The target is a protein from Haloferacales, annotated as a Tat (twin-arginine translocation) pathway signal sequence. The site consists of two exposed beta-strand edges, the hydrophobic side chains between them, and a neighboring helix and loop. The binder is a 65-residue minibinder. All structures here are computed, so every effect on binding is a prediction rather than a measurement.

Target sequence: MDRRRFLAGAAAAGVAGLAGCGTASGTVRPPRTPDDRLDEGGWERTRADTEEVLSRTVGGVDVTATAVTRVYDDAALRAAVSERTLGAIDAPLSNVFASRIAFSPNLADIPLESAREELADRAGEVARGQFESQLSSAGLTDVSGSDAGTLTVETGEDASLTEYSAAFEFDALSFDVRGETVTIEEGSVAVEGLLASWIHDGGLLIAGGAYPAENFARTVDRDLSEAITVTVDVDLGLTPDAYREEVRGIVRRVE

Starting binder: LKIENPEVARAEYLPDGRIIITVDLGDEKIEVTRPPPGLFLDITIRVPDATIYINKDGVRVVFHN

In silico complex, binder last:
Amino acid sequence: MDRRRFLAGAAAAGVAGLAGCGTASGTVRPPRTPDDRLDEGGWERTRADTEEVLSRTVGGVDVTATAVTRVYDDAALRAAVSERTLGAIDAPLSNVFASRIAFSPNLADIPLESAREELADRAGEVARGQFESQLSSAGLTDVSGSDAGTLTVETGEDASLTEYSAAFEFDALSFDVRGETVTIEEGSVAVEGLLASWIHDGGLLIAGGAYPAENFARTVDRDLSEAITVTVDVDLGLTPDAYREEVRGIVRRVE
Amino acid sequence: LKIENPEVARAEYLPDGRIIITVDLGDEKIEVTRPPPGLFLDITIRVPDATIYINKDGVRVVFHN
Repeated sequence: MDRRRFLAGAAAAGVAGLAGCGTASGTVRPPRTPDDRLDEGGWERTRADTEEVLSRTVGGVDVTATAVTRVYDDAALRAAVSERTLGAIDAPLSNVFASRIAFSPNLADIPLESAREELADRAGEVARGQFESQLSSAGLTDVSGSDAGTLTVETGEDASLTEYSAAFEFDALSFDVRGETVTIEEGSVAVEGLLASWIHDGGLLIAGGAYPAENFARTVDRDLSEAITVTVDVDLGLTPDAYREEVRGIVRRVE
Repeated sequence: LKIENPEVARAEYLPDGRIIITVDLGDEKIEVTRPPPGLFLDITIRVPDATIYINKDGVRVVFHN
């Protein structure tokens, strides 16, 4: 078990960007994200929240945990797939979730290591539920996570890692040729993701994302008559390894 | 939408954003009704005397020899 002391410094002076949120003094702040990478990859922020996620009394001390959360969608990927599918698939296929949970009082000021671990676990469970809910809100189905050991993040901590599987399902696409309907049947694309959890600079960080794990391509042939055939080709043009490396790189750089 | 063979092919945009593409080959008339422009599948229609290509680059009719 870690016995590292949290550096509970001059907290309020370091809290940038929270003046409009009304949060009391302390170290409540958003997670720092690698904005250059997000901009380069065409990501858009789609959610920015501050929420109390835990309130408990431990040893006569009232403890609260406040999460500041940012969610990003890969807008460039969404647009590319929508263009290829005639609008049939117009949904975020990749996302990034980043949350920083601040405790009042600081976890380092709470006696008993077991109490600190329990508080972090409870707050982390709430943030994991929020991440999973975000995946479902993005239109993913069959969301399932499993413990995957650890991931070393850029600031040097060993984050607890959960790996995810999910699916993105999409409706049939139809059009008419010579009065007959040609249909590309509904389908799905496997999605994978990850969620990392660690303590950094006195806050609990929860960061993750999801992305397509496979491409989808289909050819449909229809005979309209003995002499007339229609061939339709669909290719989403997905590059899963690139998405995996991009999302993993962003997650490892949250602080 | 680019029409490479305007002598045999035309496109009409409907108010709801659909596109009707008509290719008139004399003894056969092929009408394709598609979703709004800017979103294409690669569609290939083969008839005895021609192949019709409809994709993001437009409509092209290639006559068979």

The binder's third strand, through Glu31 and Thr33, forms backbone hydrogen bonds with target Arg178 and Asp176. Its fourth strand, through Asp42, Thr44 and Arg46, pairs with target Asp233, Thr231 and Thr229. Binder Val32, Leu41, Ile43 and Ile45 meet the target's hydrophobic side chains.

Each trial changes the running best, initially the starting binder, and is compared with it. Changes are always in the binder, and residues numbered above 65 belong to the target.

## Trial 1: V32N+D42H

Val32, on the third strand, rests against target Val177, while Asp42 pairs with the backbone of target Asp233. The variant ranks far worse. No reliable bound structure emerges, so there are no new contacts to inspect. A polar amide is plausibly a poor partner for Val177, although the two changes cannot be separated.

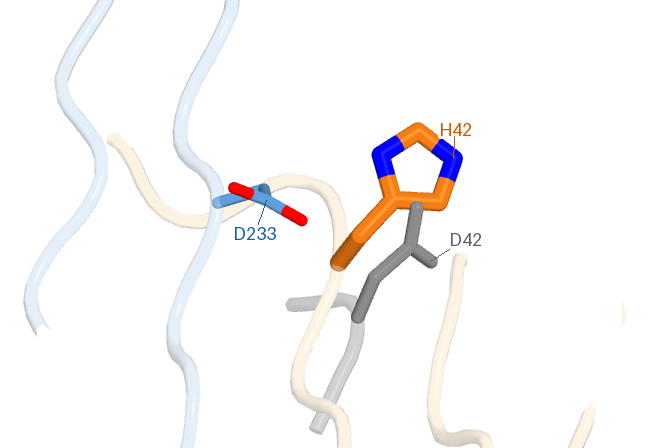
D42H beside target Asp233, with the old side chain in gray, the new one in orange and the target in blue. Each close-up shows one of several predicted models, with close polar atoms joined by dashes; a bond that most other predictions lack is treated as absent in the text.

## Trial 2: T33E+G38L

Thr33 pairs with the backbone of target Asp176, and Gly38, in the binder's helix, has no consistent contact. Predicted affinity rises, and this design becomes the running best.

Leu38 reaches target Ile89, Phe170 and Asp171. Glu33 keeps the backbone bond but places a negative charge near Asp176, so the leucine's added nonpolar surface is the likelier source of the gain, though it is not tested alone.

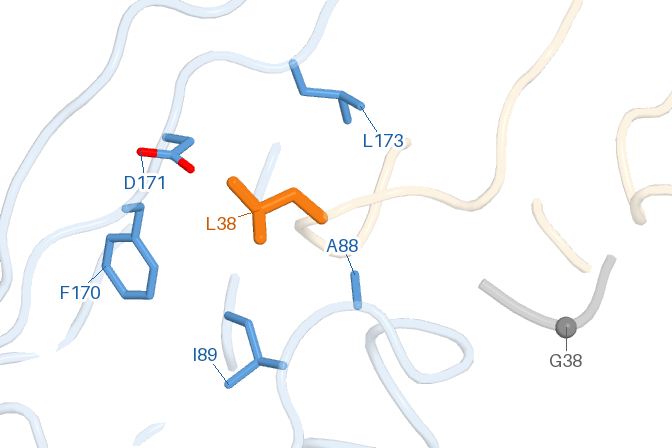
G38L near target Ile89, Phe170 and Asp171, with the old binder laid onto the new pose.

## Trial 3: V32S+L39Y

Val32 touches target Val177, and in the running best the helix residue Leu39 lies against target Phe216, Val234 and Leu236. This design is expected to be a far weaker binder. Ser32 hydrogen-bonds to the Asp176 backbone, while Tyr39 sits against Leu86. The new bond apparently does not repay the lost hydrophobic packing.

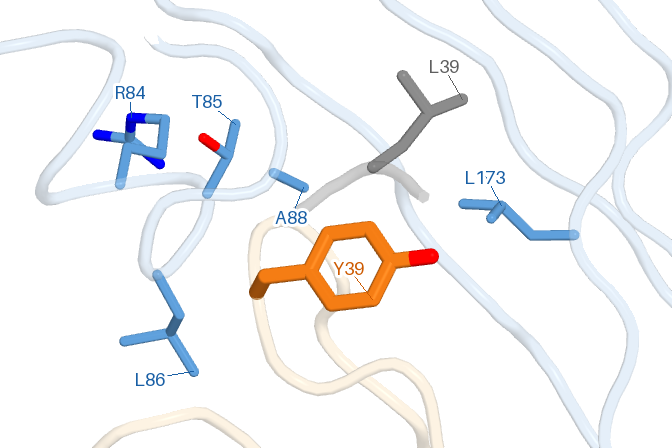
L39Y near target Arg84, Thr85 and Leu86, with the old binder laid onto the new pose.

## Trial 4: E28V+E31F

Both glutamates engage target Arg178: Glu28 by a salt bridge from a loop, Glu31 through its backbone. The design ranks worse. Val28 only grazes Arg178 and Ile228, and Phe31 keeps the backbone bond without gaining a partner for its ring. The helix adds contacts, but Leu41 loses target Ile184. Removing two negative charges near an arginine may contribute to the decline.

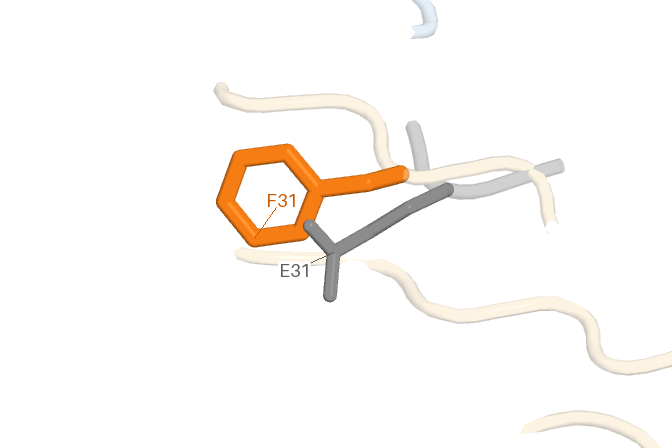
E31F, with no target residue close enough to be drawn.

## Trial 5: P37K+R46E

Pro37, in the helix, lightly brushes target Thr85, Leu86, Ala88 and Leu173. Arg46 pairs with the backbone of target Thr229 and also hydrogen-bonds to Thr231. Predicted affinity is essentially unchanged, and neither change is kept.

Lys37 makes only faint contact, and Phe40 gains target Thr85. Glu46 loses the Thr231 bond but preserves the strand pairing, which suggests that the backbone matters more than the side chain here.

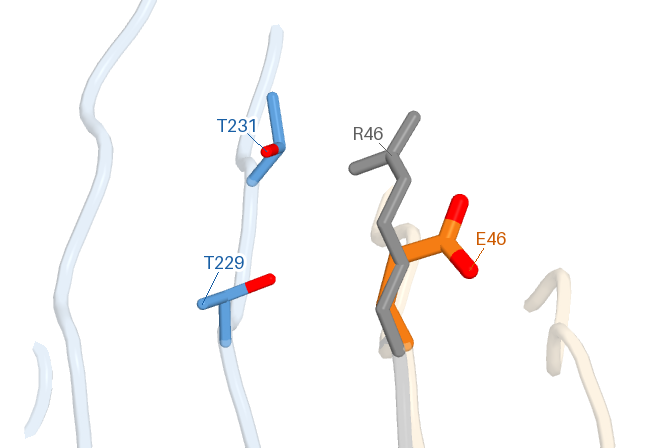
R46E beside target Thr229 and Thr231.

## Trial 6: L41N+I43Y

Leu41, in the loop before the fourth strand, nestles among target Leu173, Ile184, Val232 and Val234. Ile43 meets target Phe175 and Val232. Predicted affinity falls steeply, and the binder cannot be placed with confidence. Burying an amide without hydrogen-bond partners is costly, and tyrosine may be too bulky, so either change could disrupt this cluster.

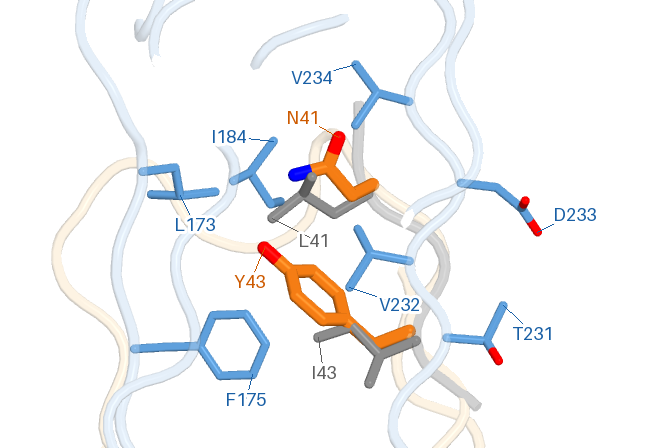
L41N+I43Y among target Leu173, Phe175, Ile184, Val232 and Val234.

## Trial 7: D42E+I45R

On the fourth strand, Asp42 bonds to the backbone of target Asp233, and Ile45 contacts target Val177 and Val230. The result ranks far worse, with no dependable model of the complex. Aspartate to glutamate is conservative, so suspicion falls mainly on putting a long, charged arginine against two valines.

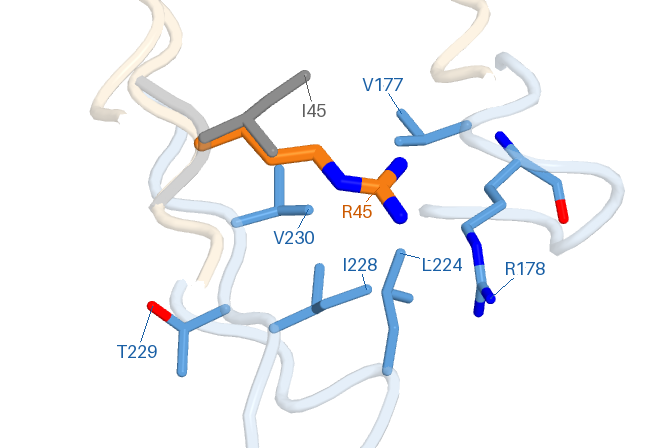
I45R laid onto the earlier design's pose, near target Val177, Arg178 and Val230.

## Trial 8: E28K+D42A

Glu28 forms the salt bridge with target Arg178, and Asp42 pairs with target Asp233. The variant ranks about the same, so the running best stands.

Lys28 scarcely reaches Arg178, Ala42 retains the backbone bond, and Pro37 and Phe40 gain some packing. The salt bridge and the aspartate side chain both look dispensable, which points toward the accompanying changes as the main problems in trials 1 and 7.

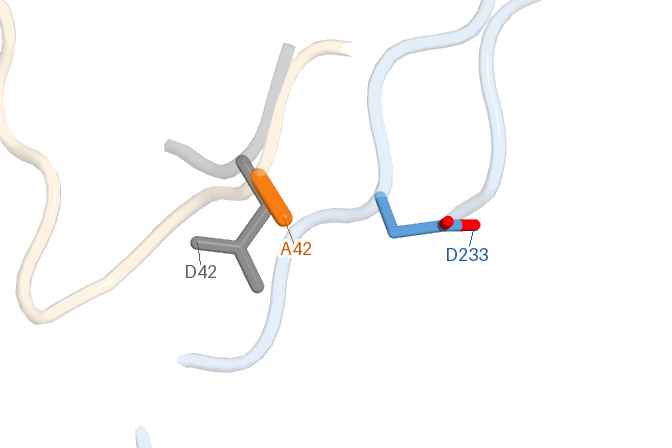
D42A beside target Asp233.

## Trial 9: V32N+F40E

Val32 lies on target Val177. Phe40, in the helix, leans on target Arg84 and shares a backbone hydrogen bond with Asp235. A far weaker binder is expected, and its placement is uncertain. Both changes replace nonpolar side chains with polar ones. V32N has now accompanied two large losses, which implicates it without clearing F40E.

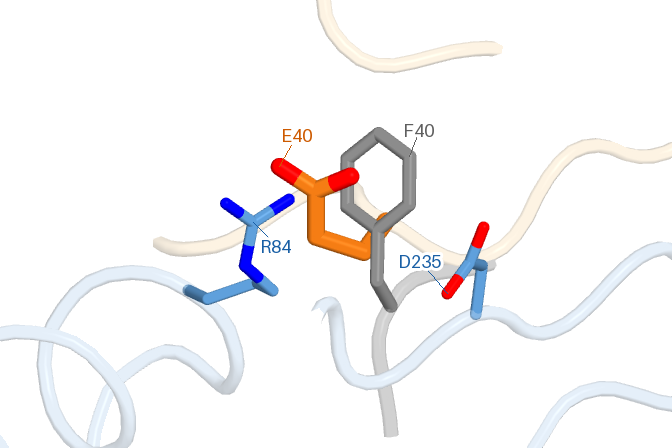
F40E laid onto the earlier design's pose, near target Arg84 and Asp235.

## Trial 10: P37Y+F40K

Pro37 skims the target around Leu86, while Phe40 contacts target Arg84 and Asp235. Predicted affinity falls. Tyr37 only brushes Thr85 and Ala88, Lys40 brings a positive charge close to Arg84, and Leu41 loses Ile184. Charge repulsion in place of aromatic packing is a reasonable explanation.

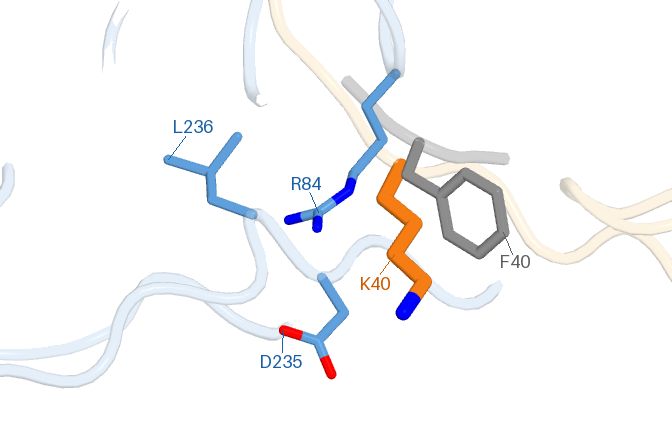
F40K near target Arg84, Asp235 and Leu236.

## Trial 11: P37Y+L39S

Pro37 has only glancing contacts, whereas Leu39 sits against target Phe216, Val234 and Leu236. The ranking hardly moves, and the changes are not carried forward.

Tyr37 now lies against target Leu86, Ala88 and Leu173, Ser39 just reaches Arg84, and Phe40 gains Thr85. Either Leu39 contributes little or the new packing offsets its loss. Since P37Y is tolerated here, F40K becomes the stronger suspect in trial 10.

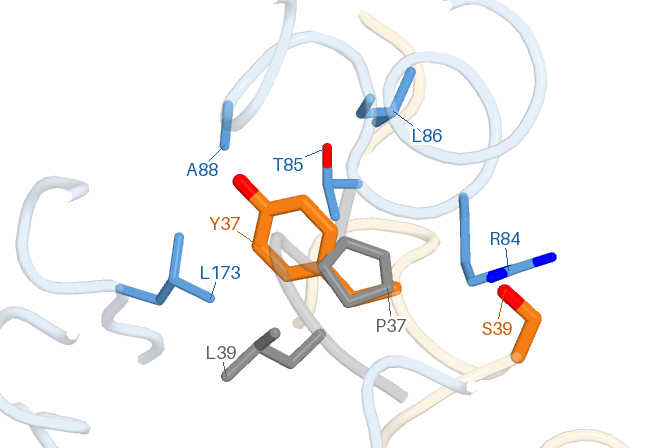
P37Y+L39S near target Arg84, Leu86, Ala88 and Leu173, with the old binder laid onto the new pose.

## Trial 12: L41P+I45E

Leu41 contacts target Leu173, Ile184, Val232 and Val234, and Ile45 contacts target Val177 and Val230. The design ranks far worse and yields no trustworthy bound arrangement. Proline restricts the backbone just before the pairing strand, and glutamate brings charge to a nonpolar surface. Either could account for the loss.

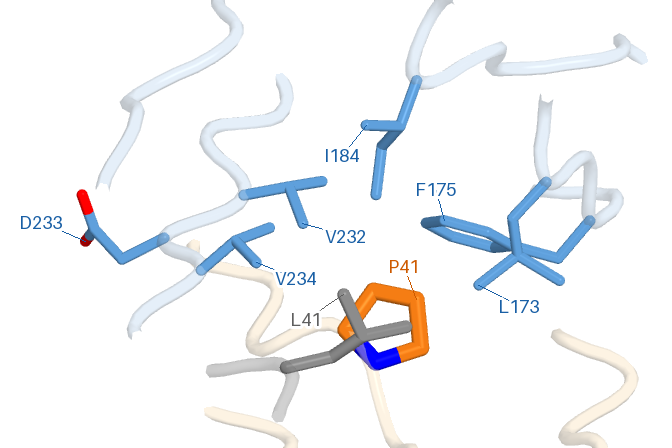
L41P laid onto the earlier design's pose, among target Leu173, Ile184, Val232 and Val234.

## Trial 13: V32F+T44I

Val32 touches target Val177, and Thr44 pairs with the backbone of target Thr231. The variant is expected to be a weaker binder. Phe32 reaches both Phe175 and Val177, Ile44 keeps the pairing, and Phe40 leaves Arg84. These contacts do not clearly explain the result, though the larger ring may crowd the interface.

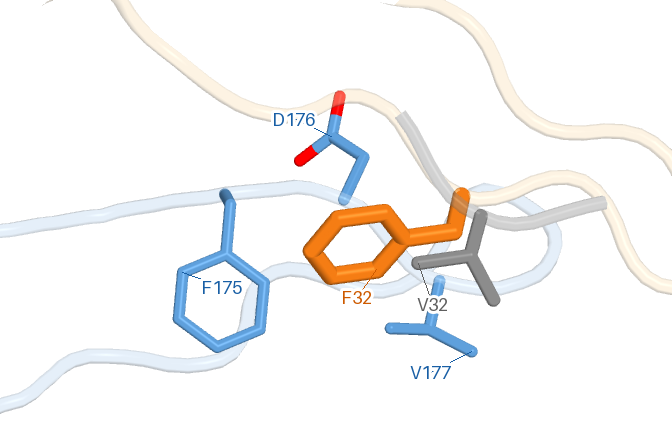
V32F beside target Phe175, Asp176 and Val177.

## Trial 14: R34M+V47A

Arg34, on the third strand, has no lasting contact with the target, while Val47, on the fourth, rests on target Ile228. Predicted affinity rises sharply, and both changes enter the running best.

Met34 lies against target Phe175, and Ala47 only grazes Ala227 and Ile228. Elsewhere Leu38 gains Phe175, Pro37 gains Ala88 and Glu28 gains Ile228, while Phe40 leaves Arg84. A flexible, nonpolar methionine probably helps enclose the Phe175 ring, but a benefit from the smaller alanine cannot be excluded.

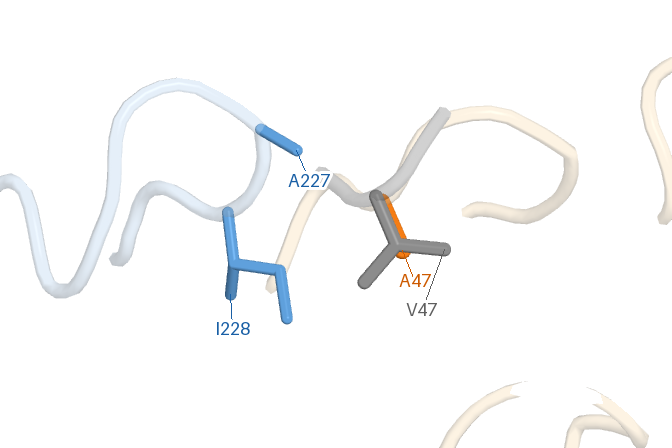
V47A beside target Ala227 and Ile228.

## Trial 15: E28Q+T44Q

Glu28 now touches target Ile228 as well as forming its salt bridge with Arg178, and Thr44 still pairs with target Thr231. Predicted affinity holds about level, and the running best stays. Gln28 substitutes a hydrogen bond for the salt bridge, and Gln44 keeps the backbone bond. Neutral polar side chains seem adequate at both positions.

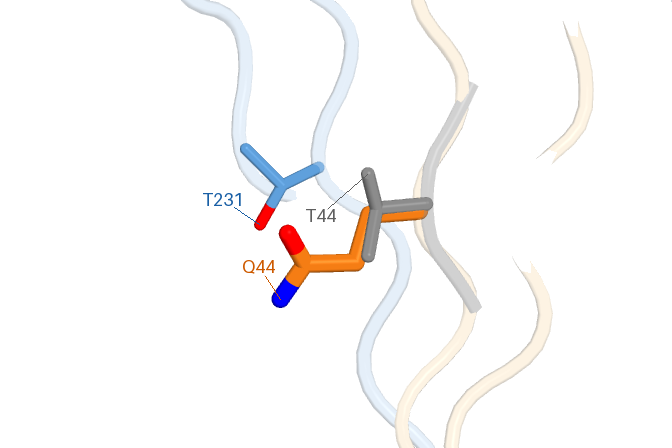
T44Q beside target Thr231.

## Trial 16: P35V+L41R

Pro35, in a loop, has slight contact with target Ser174, and Leu41 sits among target Phe175, Ile184, Val232 and Val234. The variant ranks far worse.

Val35 makes no regular contact. Arg41 leaves the hydrophobic cluster, forming a salt bridge with Asp235 and a backbone bond with Asp233, while binder Ile30, Pro37 and Leu38 also lose packing. The salt bridge appears to be a poor substitute for a buried leucine, though losing the proline may also loosen the loop.

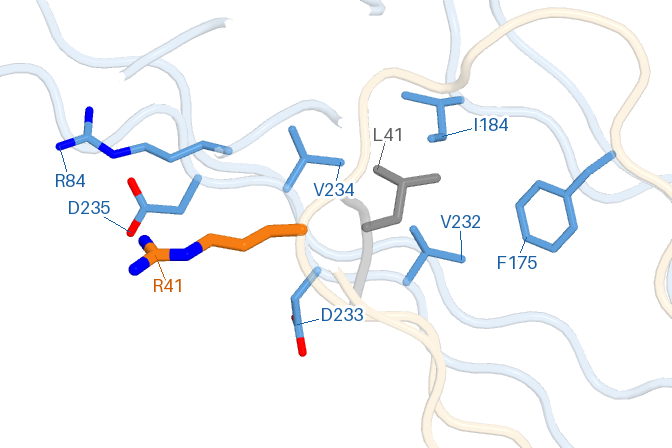
L41R near target Phe175, Ile184, Val232, Val234 and Asp235.

## Trial 17: E31K+E33N

Glu31 and Glu33 pair with the backbones of target Arg178 and Asp176, with Glu33 near the like charge of Asp176. The design is expected to bind about as strongly, and it is not adopted.

Both backbone bonds persist, while Glu28 loses Ile228 and Leu41 loses Ile184. Relieving the repulsion brings no net gain, consistent with these positions working chiefly through their backbones.

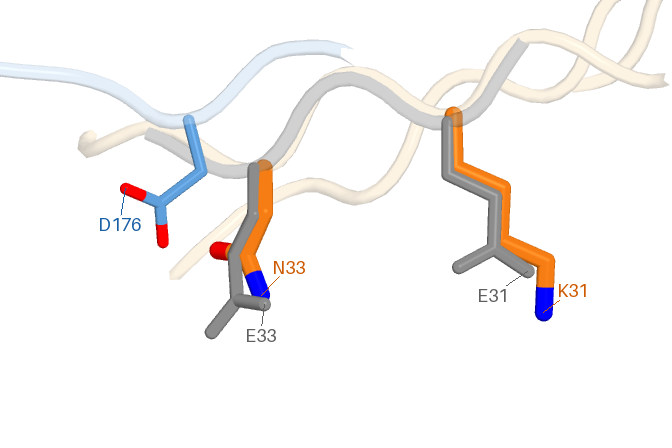
E31K+E33N with target Asp176.

## Trial 18: E28V+I30L

Glu28 contacts target Arg178 and Ile228, and Ile30, on the third strand, lies along Arg178. The variant ranks about level with the running best and does not replace it.

Val28 loses the salt bridge and hardly meets Ile228, while Leu30 touches both target residues. E28V is tolerated in this setting, so the loss in trial 4 may reflect E31F or the combination.

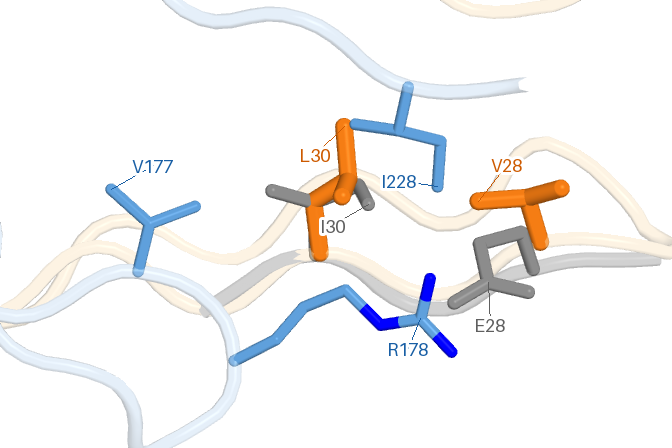
E28V+I30L near target Val177, Arg178 and Ile228.

## The final design and its lessons

The overall best carries T33E+G38L from trial 2 and R34M+V47A from trial 14. It ranks far better than the start, and its interface is predicted with confidence.

Final binder: LKIENPEVARAEYLPDGRIIITVDLGDEKIEVEMPPPLLFLDITIRAPDATIYINKDGVRVVFHN

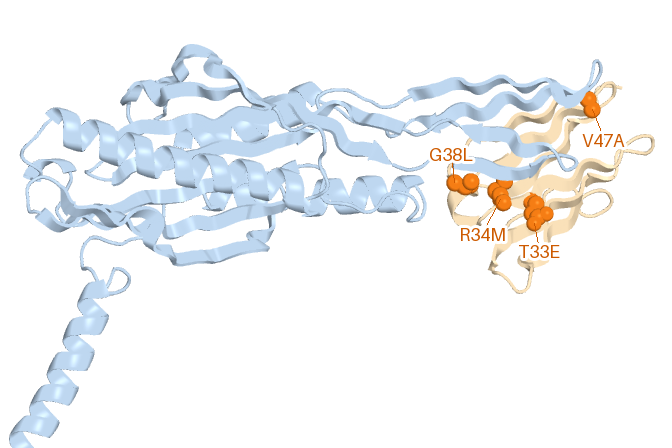
The final complex, with the target in pale blue, the binder in pale orange and the side chains that differ from the start as orange spheres.

The predictions favor a binder that pairs with both target strand edges, through positions 31 and 33 on one side and 42, 44 and 46 on the other. These backbone bonds survive a range of side chains, although designs with Phe31 or Ile44 rank worse. The salt bridge from position 28 appears optional.

Between the strands, the favored side chains are aliphatic: Val32 against target Val177, Leu41 and Ile43 around Phe175 and Val232, and Ile45 against Val177 and Val230. Both improvements also add a nonpolar side chain where there was no stable contact, and in the final model Met34 and Leu38 both meet target Phe175. The aromatic Phe40 covers the neighboring surface around target Leu86, Leu173 and Val234.

The predictions disfavor polar or charged residues at binder positions 32, 40, 41 and 45, proline at 41, and possibly large rings at 32 and 43. Because every change is tested with a partner, these assignments remain inferences. Taken together, they favor preserving the strand pairing and extending the hydrophobic packing around target Phe175.